# A minibinder against an Lrp/AsnC family regulator

The target was a transcriptional regulator of the Lrp/AsnC family from Propioniciclava soli, possibly a single domain of the protein.

Target sequence: MESTDQQILSLLARDGRMSFTDIGKATGLSTSAAQQRVRRLEQRGVITGYRAVVDAEALDRMLTAFVSLHVPNPGDDEDIPAKLAPIEGIVSCYSVAGRYSYLLKVQVESPKDLERLLQEVGQAASVSTETTLVLSVPYADRPLV

The starting design was a 77-residue minibinder: SNYIGMSFAEVLAMALRLARESDDPDAQLIVRYVPGDDNARMEIIDIDRGVTYIFSMRPDYEDGERRFFVVDFRVIN

Modelled complex:
Amino acid sequence: MESTDQQILSLLARDGRMSFTDIGKATGLSTSAAQQRVRRLEQRGVITGYRAVVDAEALDRMLTAFVSLHVPNPGDDEDIPAKLAPIEGIVSCYSVAGRYSYLLKVQVESPKDLERLLQEVGQAASVSTETTLVLSVPYADRPLV
Amino acid sequence: SNYIGMSFAEVLAMALRLARESDDPDAQLIVRYVPGDDNARMEIIDIDRGVTYIFSMRPDYEDGERRFFVVDFRVIN
């Protein structure tokens, strides 16, 4: 990847609303050249999307947890991500190595909502769970570049 | 320290309060939950204190919703 492309990615990772003019100023490109570079990064799938980063507290999602799934019958772990996708509060699903099949990051409003989520996961996927409760978040989702 | 009759949510809220009152920056709290139709098992593992709570739970109704409540417990130090 070219040095200028890395610089563009770093700028957009910190400010996804940065104008092509400002990107050009920061990188030494014209506005049109900056636009072409960004469009190319999007077309190639290097930039996969843009999203607002939202404070979970503002949404009353005060409780964060990581949920490990134990699938009791090997071979029954197909389609688990699809079965879990409709469940409100699951923000990430990871297929992991080790004694568990999947790891979920969840953000819910309360212990009562966590109970509901765990029951829904257990019912949908026929799994038992092990949950690590997050007590505080010193930082999260820092830019890759 | 009688946990009989507490709901899942009440047990979890208690565990969160205890963990947050800890002065240990490495405090860890693990909840294991095994669902079932007529029974459920909830384990709370307080790593810093070296204590494991094991709750046997059965369904009942609260406010028209089916929820699980502690019917027996065991504490391992």
């Amino acid at each position: 990847m070219e040095s200028t492309d890395q610089q563009i990615l770093s700028l957009l990772a910190r400010d996804g609303r940065m104008s092509f003019t400002d990107i050009g100023k920061a990188t030494g490109l014209s506005t049109s050249a900056a636009q072409q570079r960004v469009r190319r990064l999007e077309q190639r799938g290097v930039i996969t999307g843009y999203r607002a980063v939202v404070d979970a507290e503002a949404l009353d999602r005060m409780l964060t947890a990581f949920v490990s799934l134990h699938v009791p019958n090997p071979g029954d772990d197909e389609d688990i991500p699809a079965k879990l996708a409709p469940i409100e509060g699951i923000v990430s699903c990871y297929s992991v190595a080790g004694r568990y099949s999947y790891l979920l990051k969840v953000q819910v409003e309360s212990p009562k909502d966590l109970e509901r989520l765990l029951q829904e996961v257990g019912q949908a996927a026929s799994v038992s769970t092990e949950t690590t409760l997050v007590l505080s978040v010193p930082y999260a989702d820092r830019p890759l570049v | 320290s009688n946990y009989i009759g507490m709901s899942f949510a009440e047990v979890l809220a208690m565990a969160l309060r205890l963990a947050r009152e800890s002065d240990d920056p490495d405090a860890q709290l693990i909840v294991r939950y095994v669902p079932g139709d007529d029974n459920a098992r909830m384990e709370i593992i307080d790593i810093d204190r070296g204590v494991t709570y094991i709750f046997s739970m059965r369904p009942d109704y609260e406010d028209g919703e089916r929820r699980f409540f502690v019917v027996d417990f065991r504490v391992i130090n």

The target's site combined a helix, bearing Pro111, Lys112, Glu115, Leu118 and Gln119, with an adjacent strand running from Ser128 to Leu133. The binder laid its first helix across this surface and paired its first strand with the target's, backbone to backbone.

Every structure and outcome described here was computed, and none was measured. Each candidate was made from, and compared with, the best design so far, called the parent sequence.

## The helix face and its flanks

The first candidate combined A27G+L29D+R67Y. Binder Ala27 and Leu29 had only grazed the target, near its Leu135 and Leu133 respectively, while Arg67 lay against target Lys112 and formed a salt bridge with target Glu115. Predicted affinity fell, and no reliable pose emerged. The lost salt bridge or a new charge near hydrophobic surface could have been responsible, but the effects could not be separated.

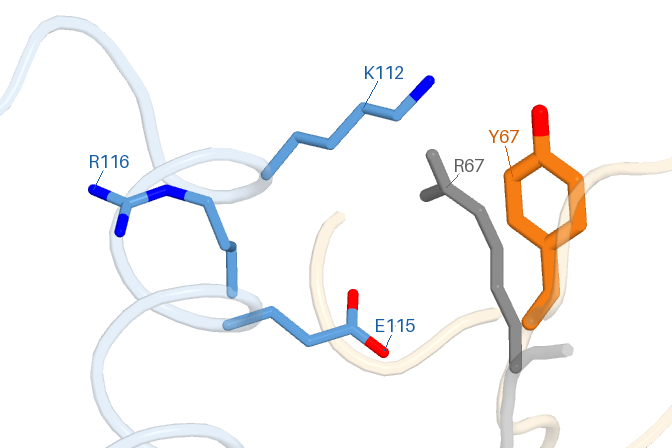
R67Y is shown near target Lys112, Glu115 and Arg116, with the old side chain gray, the new one orange and target residues blue. Dashes in these pictures mark polar contacts in a single prediction; a bond that most other predictions lack is treated as absent in the text.

A9I enlarged an alanine in the binder's first helix that rested on target Pro111 and Lys112. The candidate ranked far lower and could not be placed with confidence. A bulky, β-branched side chain probably did not fit where the two helices approached so closely.

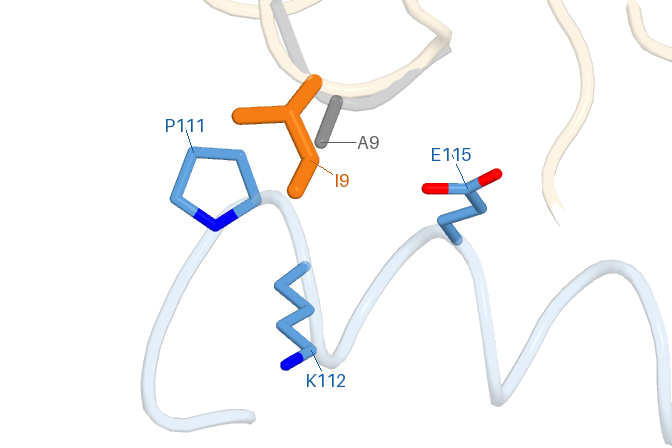
A9I is shown beside target Pro111, Lys112 and Glu115.

Next door, F8D replaced the ring that lay against target Glu115 and Leu118. The calculation strongly disfavored it and gave no dependable complex. Aspartate offered little nonpolar surface to cover the leucine and would have brought a negative charge close to the glutamate.

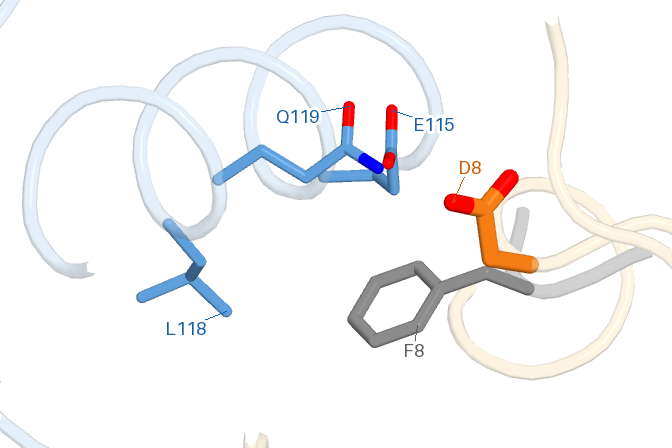
F8D appears with target Glu115, Leu118 and Gln119.

One turn along the helix, L12Q altered a leucine nestled among target Pro111, Leu114 and Leu133. Predicted affinity fell sharply, and the binding mode became uncertain. Glutamine is similar in size, so the likely cost was burying a polar amide among side chains that could not hydrogen-bond to it.

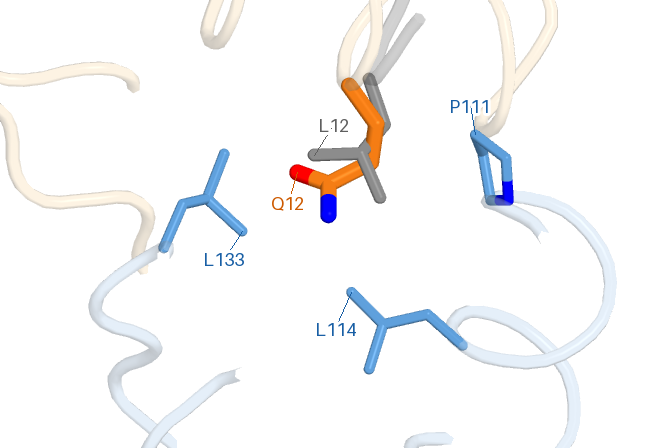
L12Q is shown among target Pro111, Leu114 and Leu133.

## The strand edge and the polar rim

Y33S shortened a residue of the binder's first strand whose ring touched target Leu118 and Gln119 and whose backbone paired with target Thr129. The ranking was essentially unchanged, and the parent sequence stayed. Serine only brushed target Val127, Ser128 and Thr129. Binder Val31 lost its backbone bond to target Thr131 but now reached target Leu118, perhaps compensating for the missing ring.

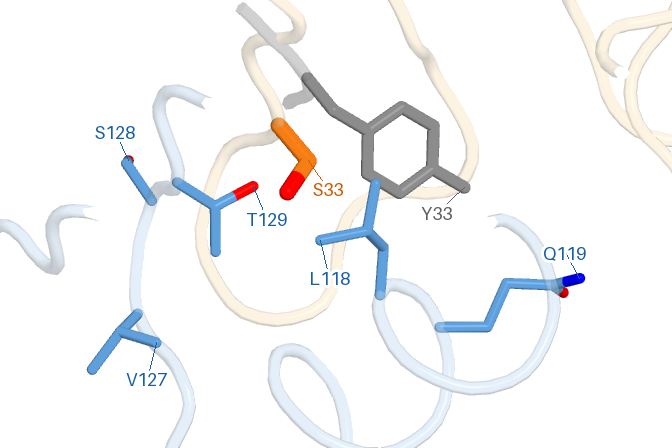
Y33S appears with target Leu118, Gln119, Val127, Ser128 and Thr129.

In the binder's fourth strand, R67M removed the charge that paired with target Glu115 but also sat near the positive target Lys112. This candidate came out behind in the prediction. Methionine kept the packing against the lysine, and binder Glu65 formed a salt bridge to that same residue. Apparently this did not make up for losing the ion pair with the glutamate.

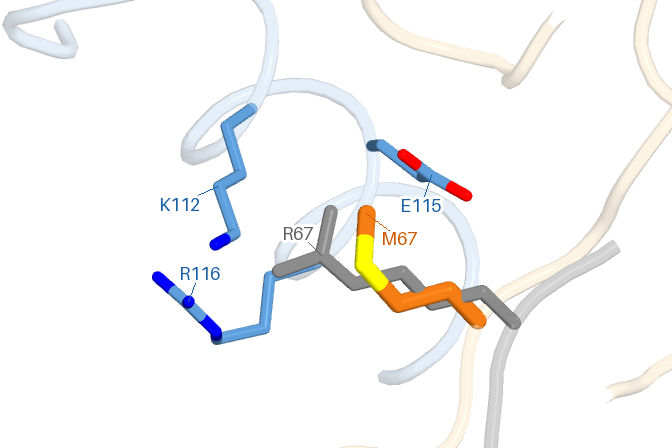
R67M is shown facing target Lys112, Glu115 and Arg116.

L18E changed a residue of the first helix that had no persistent contact with the target. Predicted affinity rose, and this became the parent sequence. The glutamate made no lasting contact either, so the interface did not explain the gain. An effect on the binder's own helix was one possibility.

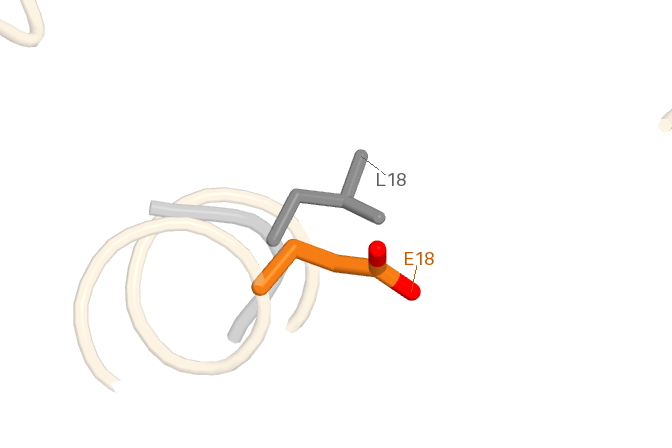
L18E is shown alone, with no target residue near enough to be drawn.

R66L replaced a fourth-strand arginine that lightly touched target Gln119. It ranked lower, although the backbone of the new leucine hydrogen-bonded to that glutamine. A long polar side chain may have suited this rim better, but the contacts offered no clear cause.

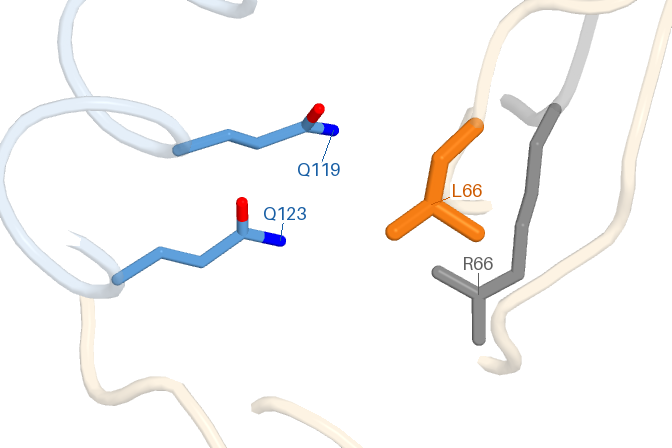
R66L appears near target Gln119 and Gln123.

R67S trimmed the neighboring arginine, which in this parent's model sat near the like charge of target Lys112. The calculation disfavored the change. Ser67 and the backbone of binder Phe68 both hydrogen-bonded to target Glu115, but binder Ala9 lost its backbone bond to that residue, and binder Ala13 left target Pro111. The new bonds seemed to come at the expense of the helix's seating.

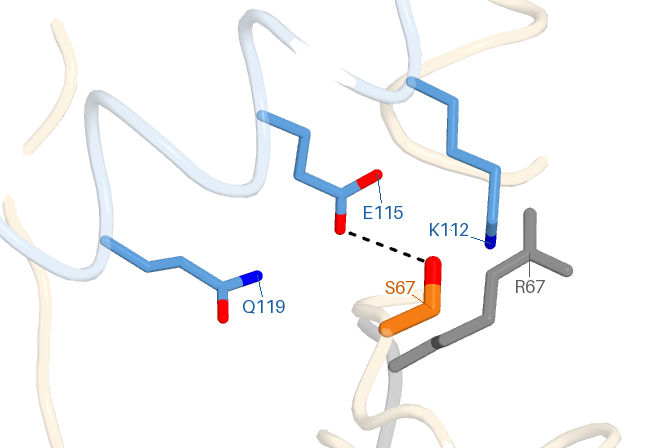
R67S is shown with target Lys112, Glu115 and Gln119.

## Along the first helix

F8R put a positive charge in place of the ring lying on target Glu115 and Leu118. Predicted affinity fell steeply, with no trustworthy pose. Although arginine could in principle pair with the glutamate, it fared as poorly as aspartate, suggesting that this position needed nonpolar bulk more than either charge.

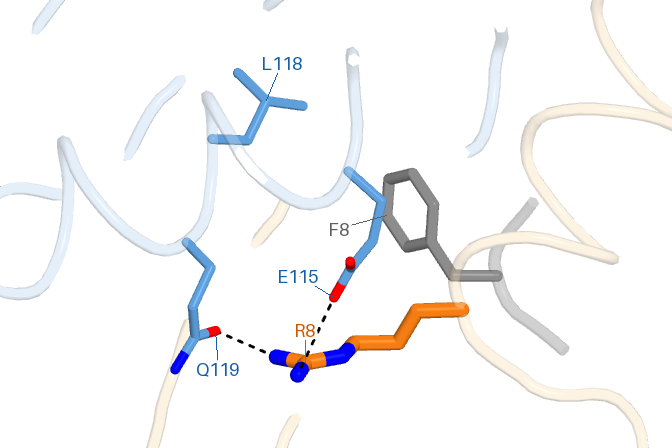
F8R is shown beside target Glu115, Leu118 and Gln119.

The same mutation recurred in F8R+I30N+P35S. Besides the Phe8 contacts, this affected binder Ile30, which lay on target Glu130, and binder Pro35, a loop residue against target Gly122. The candidate came out far behind in the prediction, and its placement was unresolved. F8R had done as much alone, so little could be learned about the other two mutations.

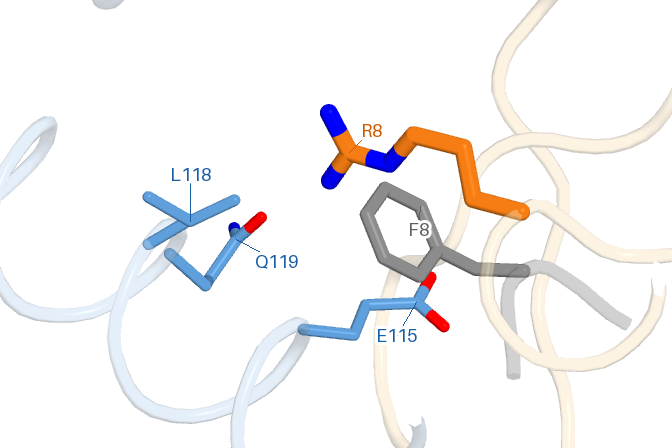
F8R, from the combined candidate, appears with target Glu115, Leu118 and Gln119.

Farther along the helix, R20M changed an arginine in slight contact with target Leu63, Val134 and Leu135. It ranked lower. Methionine kept only a glancing contact with target Leu135, so a greasier side chain brought no extra packing. Such faint contacts did not readily account for the loss.

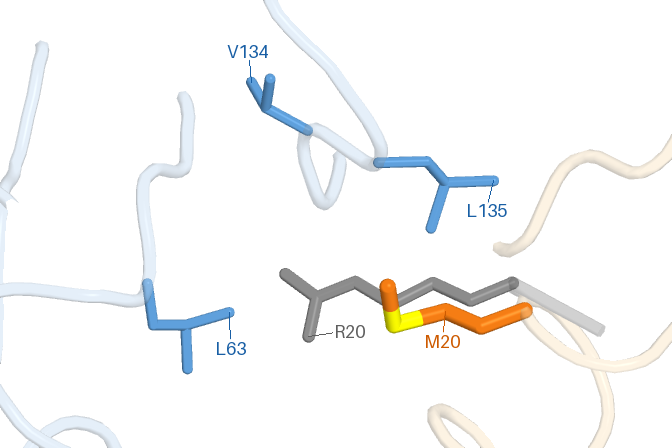
R20M is shown near target Leu63, Val134 and Leu135.

A9M+R20I+Y33N altered three binder sites: Ala9, against target Pro111 and Lys112 and backbone-bonded to target Glu115; the peripheral Arg20; and Tyr33, on target Leu118 and Gln119 and paired with target Thr129. The calculation disfavored it heavily and settled on no credible arrangement. Crowding at position 9 would have fitted the A9I result, though no single mutation could be blamed.

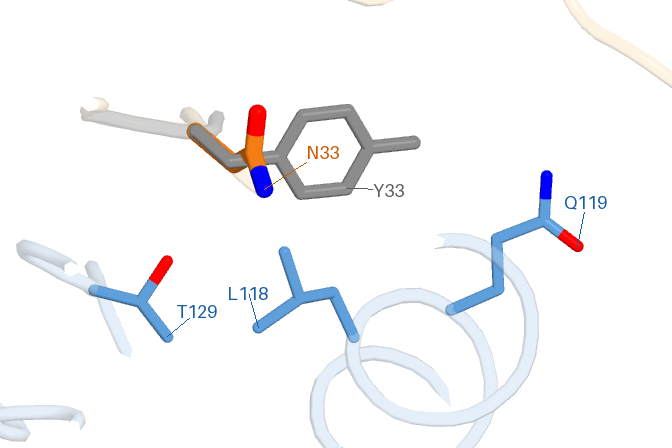
Y33N appears with target Leu118, Gln119 and Thr129.

## The strand pairing

V31G removed the side chain from a binder residue that touched target Leu133 and was backbone-paired with target Thr131. Predicted affinity rose, and the candidate became the parent sequence, now carrying L18E+V31G. The pose shifted, and Gly31 paired with target Leu133 instead. Binder Phe8 reached target Leu114, and binder Leu16 and Leu29 reached target Leu135, while Ala9, Leu12 and Ala13 each gave up some contact with the target helix. The gain probably reflected this new alignment as a whole.

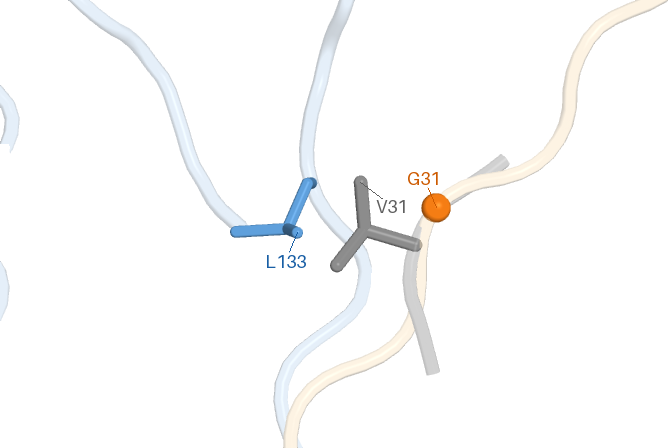
V31G is shown by target Leu133, with the old binder superimposed on the new pose.

Next came G31V+D46Y+R67S. Binder Gly31 had been paired with target Leu133, Asp46 in the second strand had no stable target contact, and Arg67 had bonded to the backbone of target Lys112 and bridged to target Glu115, close to the like charge of target Arg116. The candidate ranked higher and became the parent sequence.

The pose moved again. Val31 paired with target Thr131 once more and lay against target Leu118, binder Leu29 took over the pairing with target Leu133, and Ser67 hydrogen-bonded to target Lys112. With valine restored, this sequence differed from the earlier, disfavored R67S candidate only by D46Y. Tyrosine therefore appeared to help in that background, but as it made no steady target contact, the reason remained unclear.

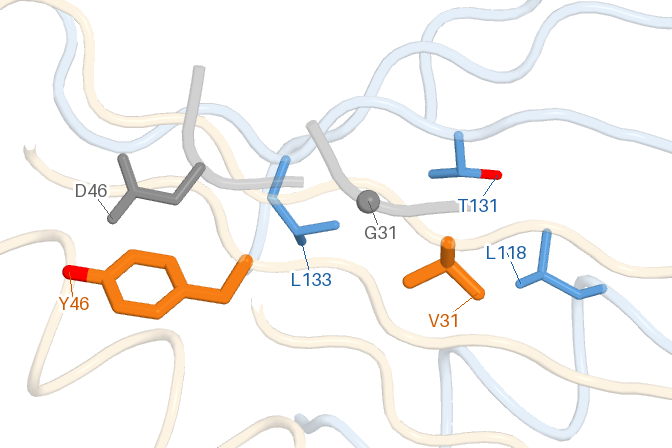
G31V and D46Y appear with target Leu118, Thr131 and Leu133, with the old binder superimposed on the new pose.

## The borders of the hydrophobic patch

L16R introduced a charge where the binder's first helix met target Leu63 and Leu133. Predicted affinity barely moved, and the mutation was not kept. Arginine still lay on target Leu63 but no longer on Leu133, and binder Ala9 lost touch with target Lys112. Its aliphatic stem may have stood in for leucine while its charged tip reached solvent.

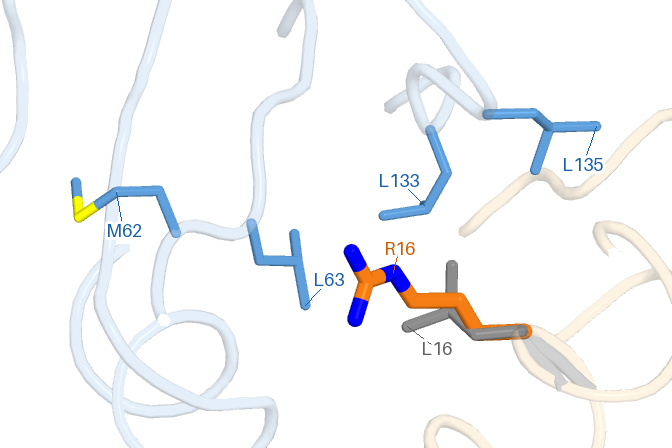
L16R is shown with target Met62, Leu63, Leu133 and Leu135.

In F8M+R32Y+F68T, the outgoing binder residues were Phe8, on target Pro111 and Glu115; Arg32, salt-bridged to target Glu130; and Phe68, against target Glu115 and Gln119. The combination came out behind in the prediction. Met8 touched target Glu115 and Leu118, Tyr32 hydrogen-bonded to target Ser128, and Thr68 to target Gln119. However, the salt bridge was gone, and binder Leu12 exchanged target Pro111 and Leu133 for Leu114. Either change could have outweighed the new bonds, and no mutation was isolated.

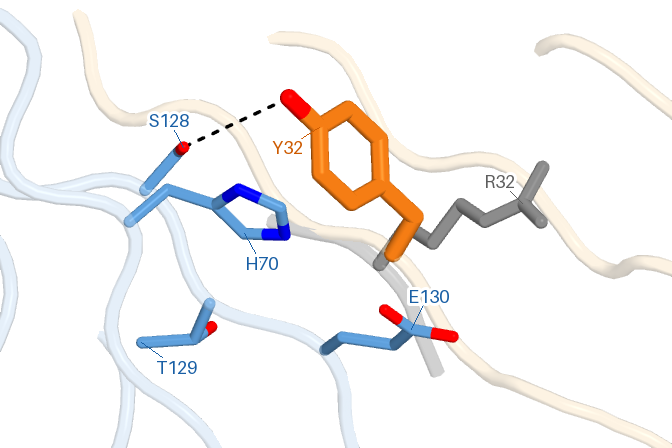
R32Y appears near target His70, Ser128, Thr129 and Glu130.

R20L replaced an arginine that now lay against target Leu135 and hydrogen-bonded to its backbone. The candidate ranked about level, leaving the parent sequence in place. Leucine kept the packing without the bond, which suggested that the bond contributed little. Given the earlier loss with methionine, tolerance here seemed to depend on the side chain or the background.

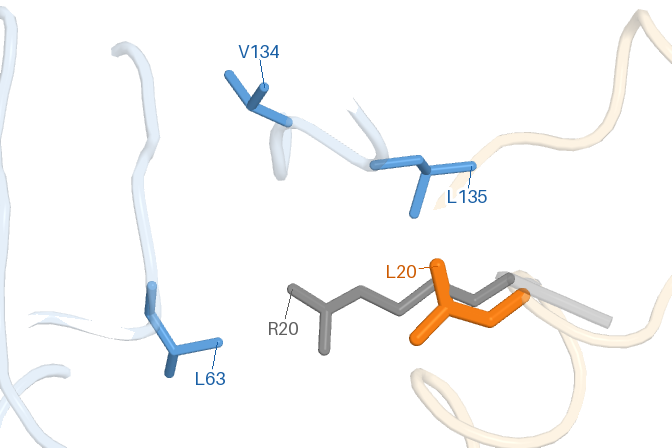
R20L is shown beside target Leu63, Val134 and Leu135.

## The interface as a whole

The best design carried L18E+D46Y+R67S. It ranked far higher than the starting design, and its interface was predicted with confidence.

Final sequence: SNYIGMSFAEVLAMALREARESDDPDAQLIVRYVPGDDNARMEIIYIDRGVTYIFSMRPDYEDGERSFFVVDFRVIN

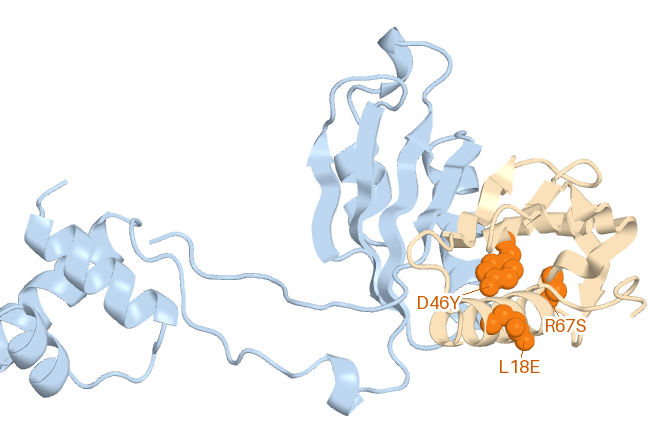
The whole final complex is shown with the target pale blue, the binder pale orange and the side chains that differ from the start as orange spheres.

The predictions favored a binder whose first helix presented a large nonpolar residue at position 8, a small one at 9 and an aliphatic one at 12. Here Phe8, Ala9 and Leu12 covered target Pro111, Lys112, Glu115 and Leu133. Charge at 8, bulk at 9 and polarity at 12 were the clearest things to avoid.

Beside that helix, the favored design paired the backbones of binder residues 29, 31 and 33 with target Leu133, Thr131 and Thr129, and its Arg32 bridged to target Glu130. Side chains along this strand mattered less where tested singly: serine was tolerated at 33, and glycine at 31 supported another alignment.

Toward the rim, binder position 16 accepted arginine and position 20 leucine, while arginine was preferred to leucine at 66. At 67, methionine and serine were disfavored as single mutations, and serine was retained only alongside Tyr46. That tyrosine and Glu18 both raised predicted affinity without steadily touching the target, so the calculation also rewarded choices outside the contact surface.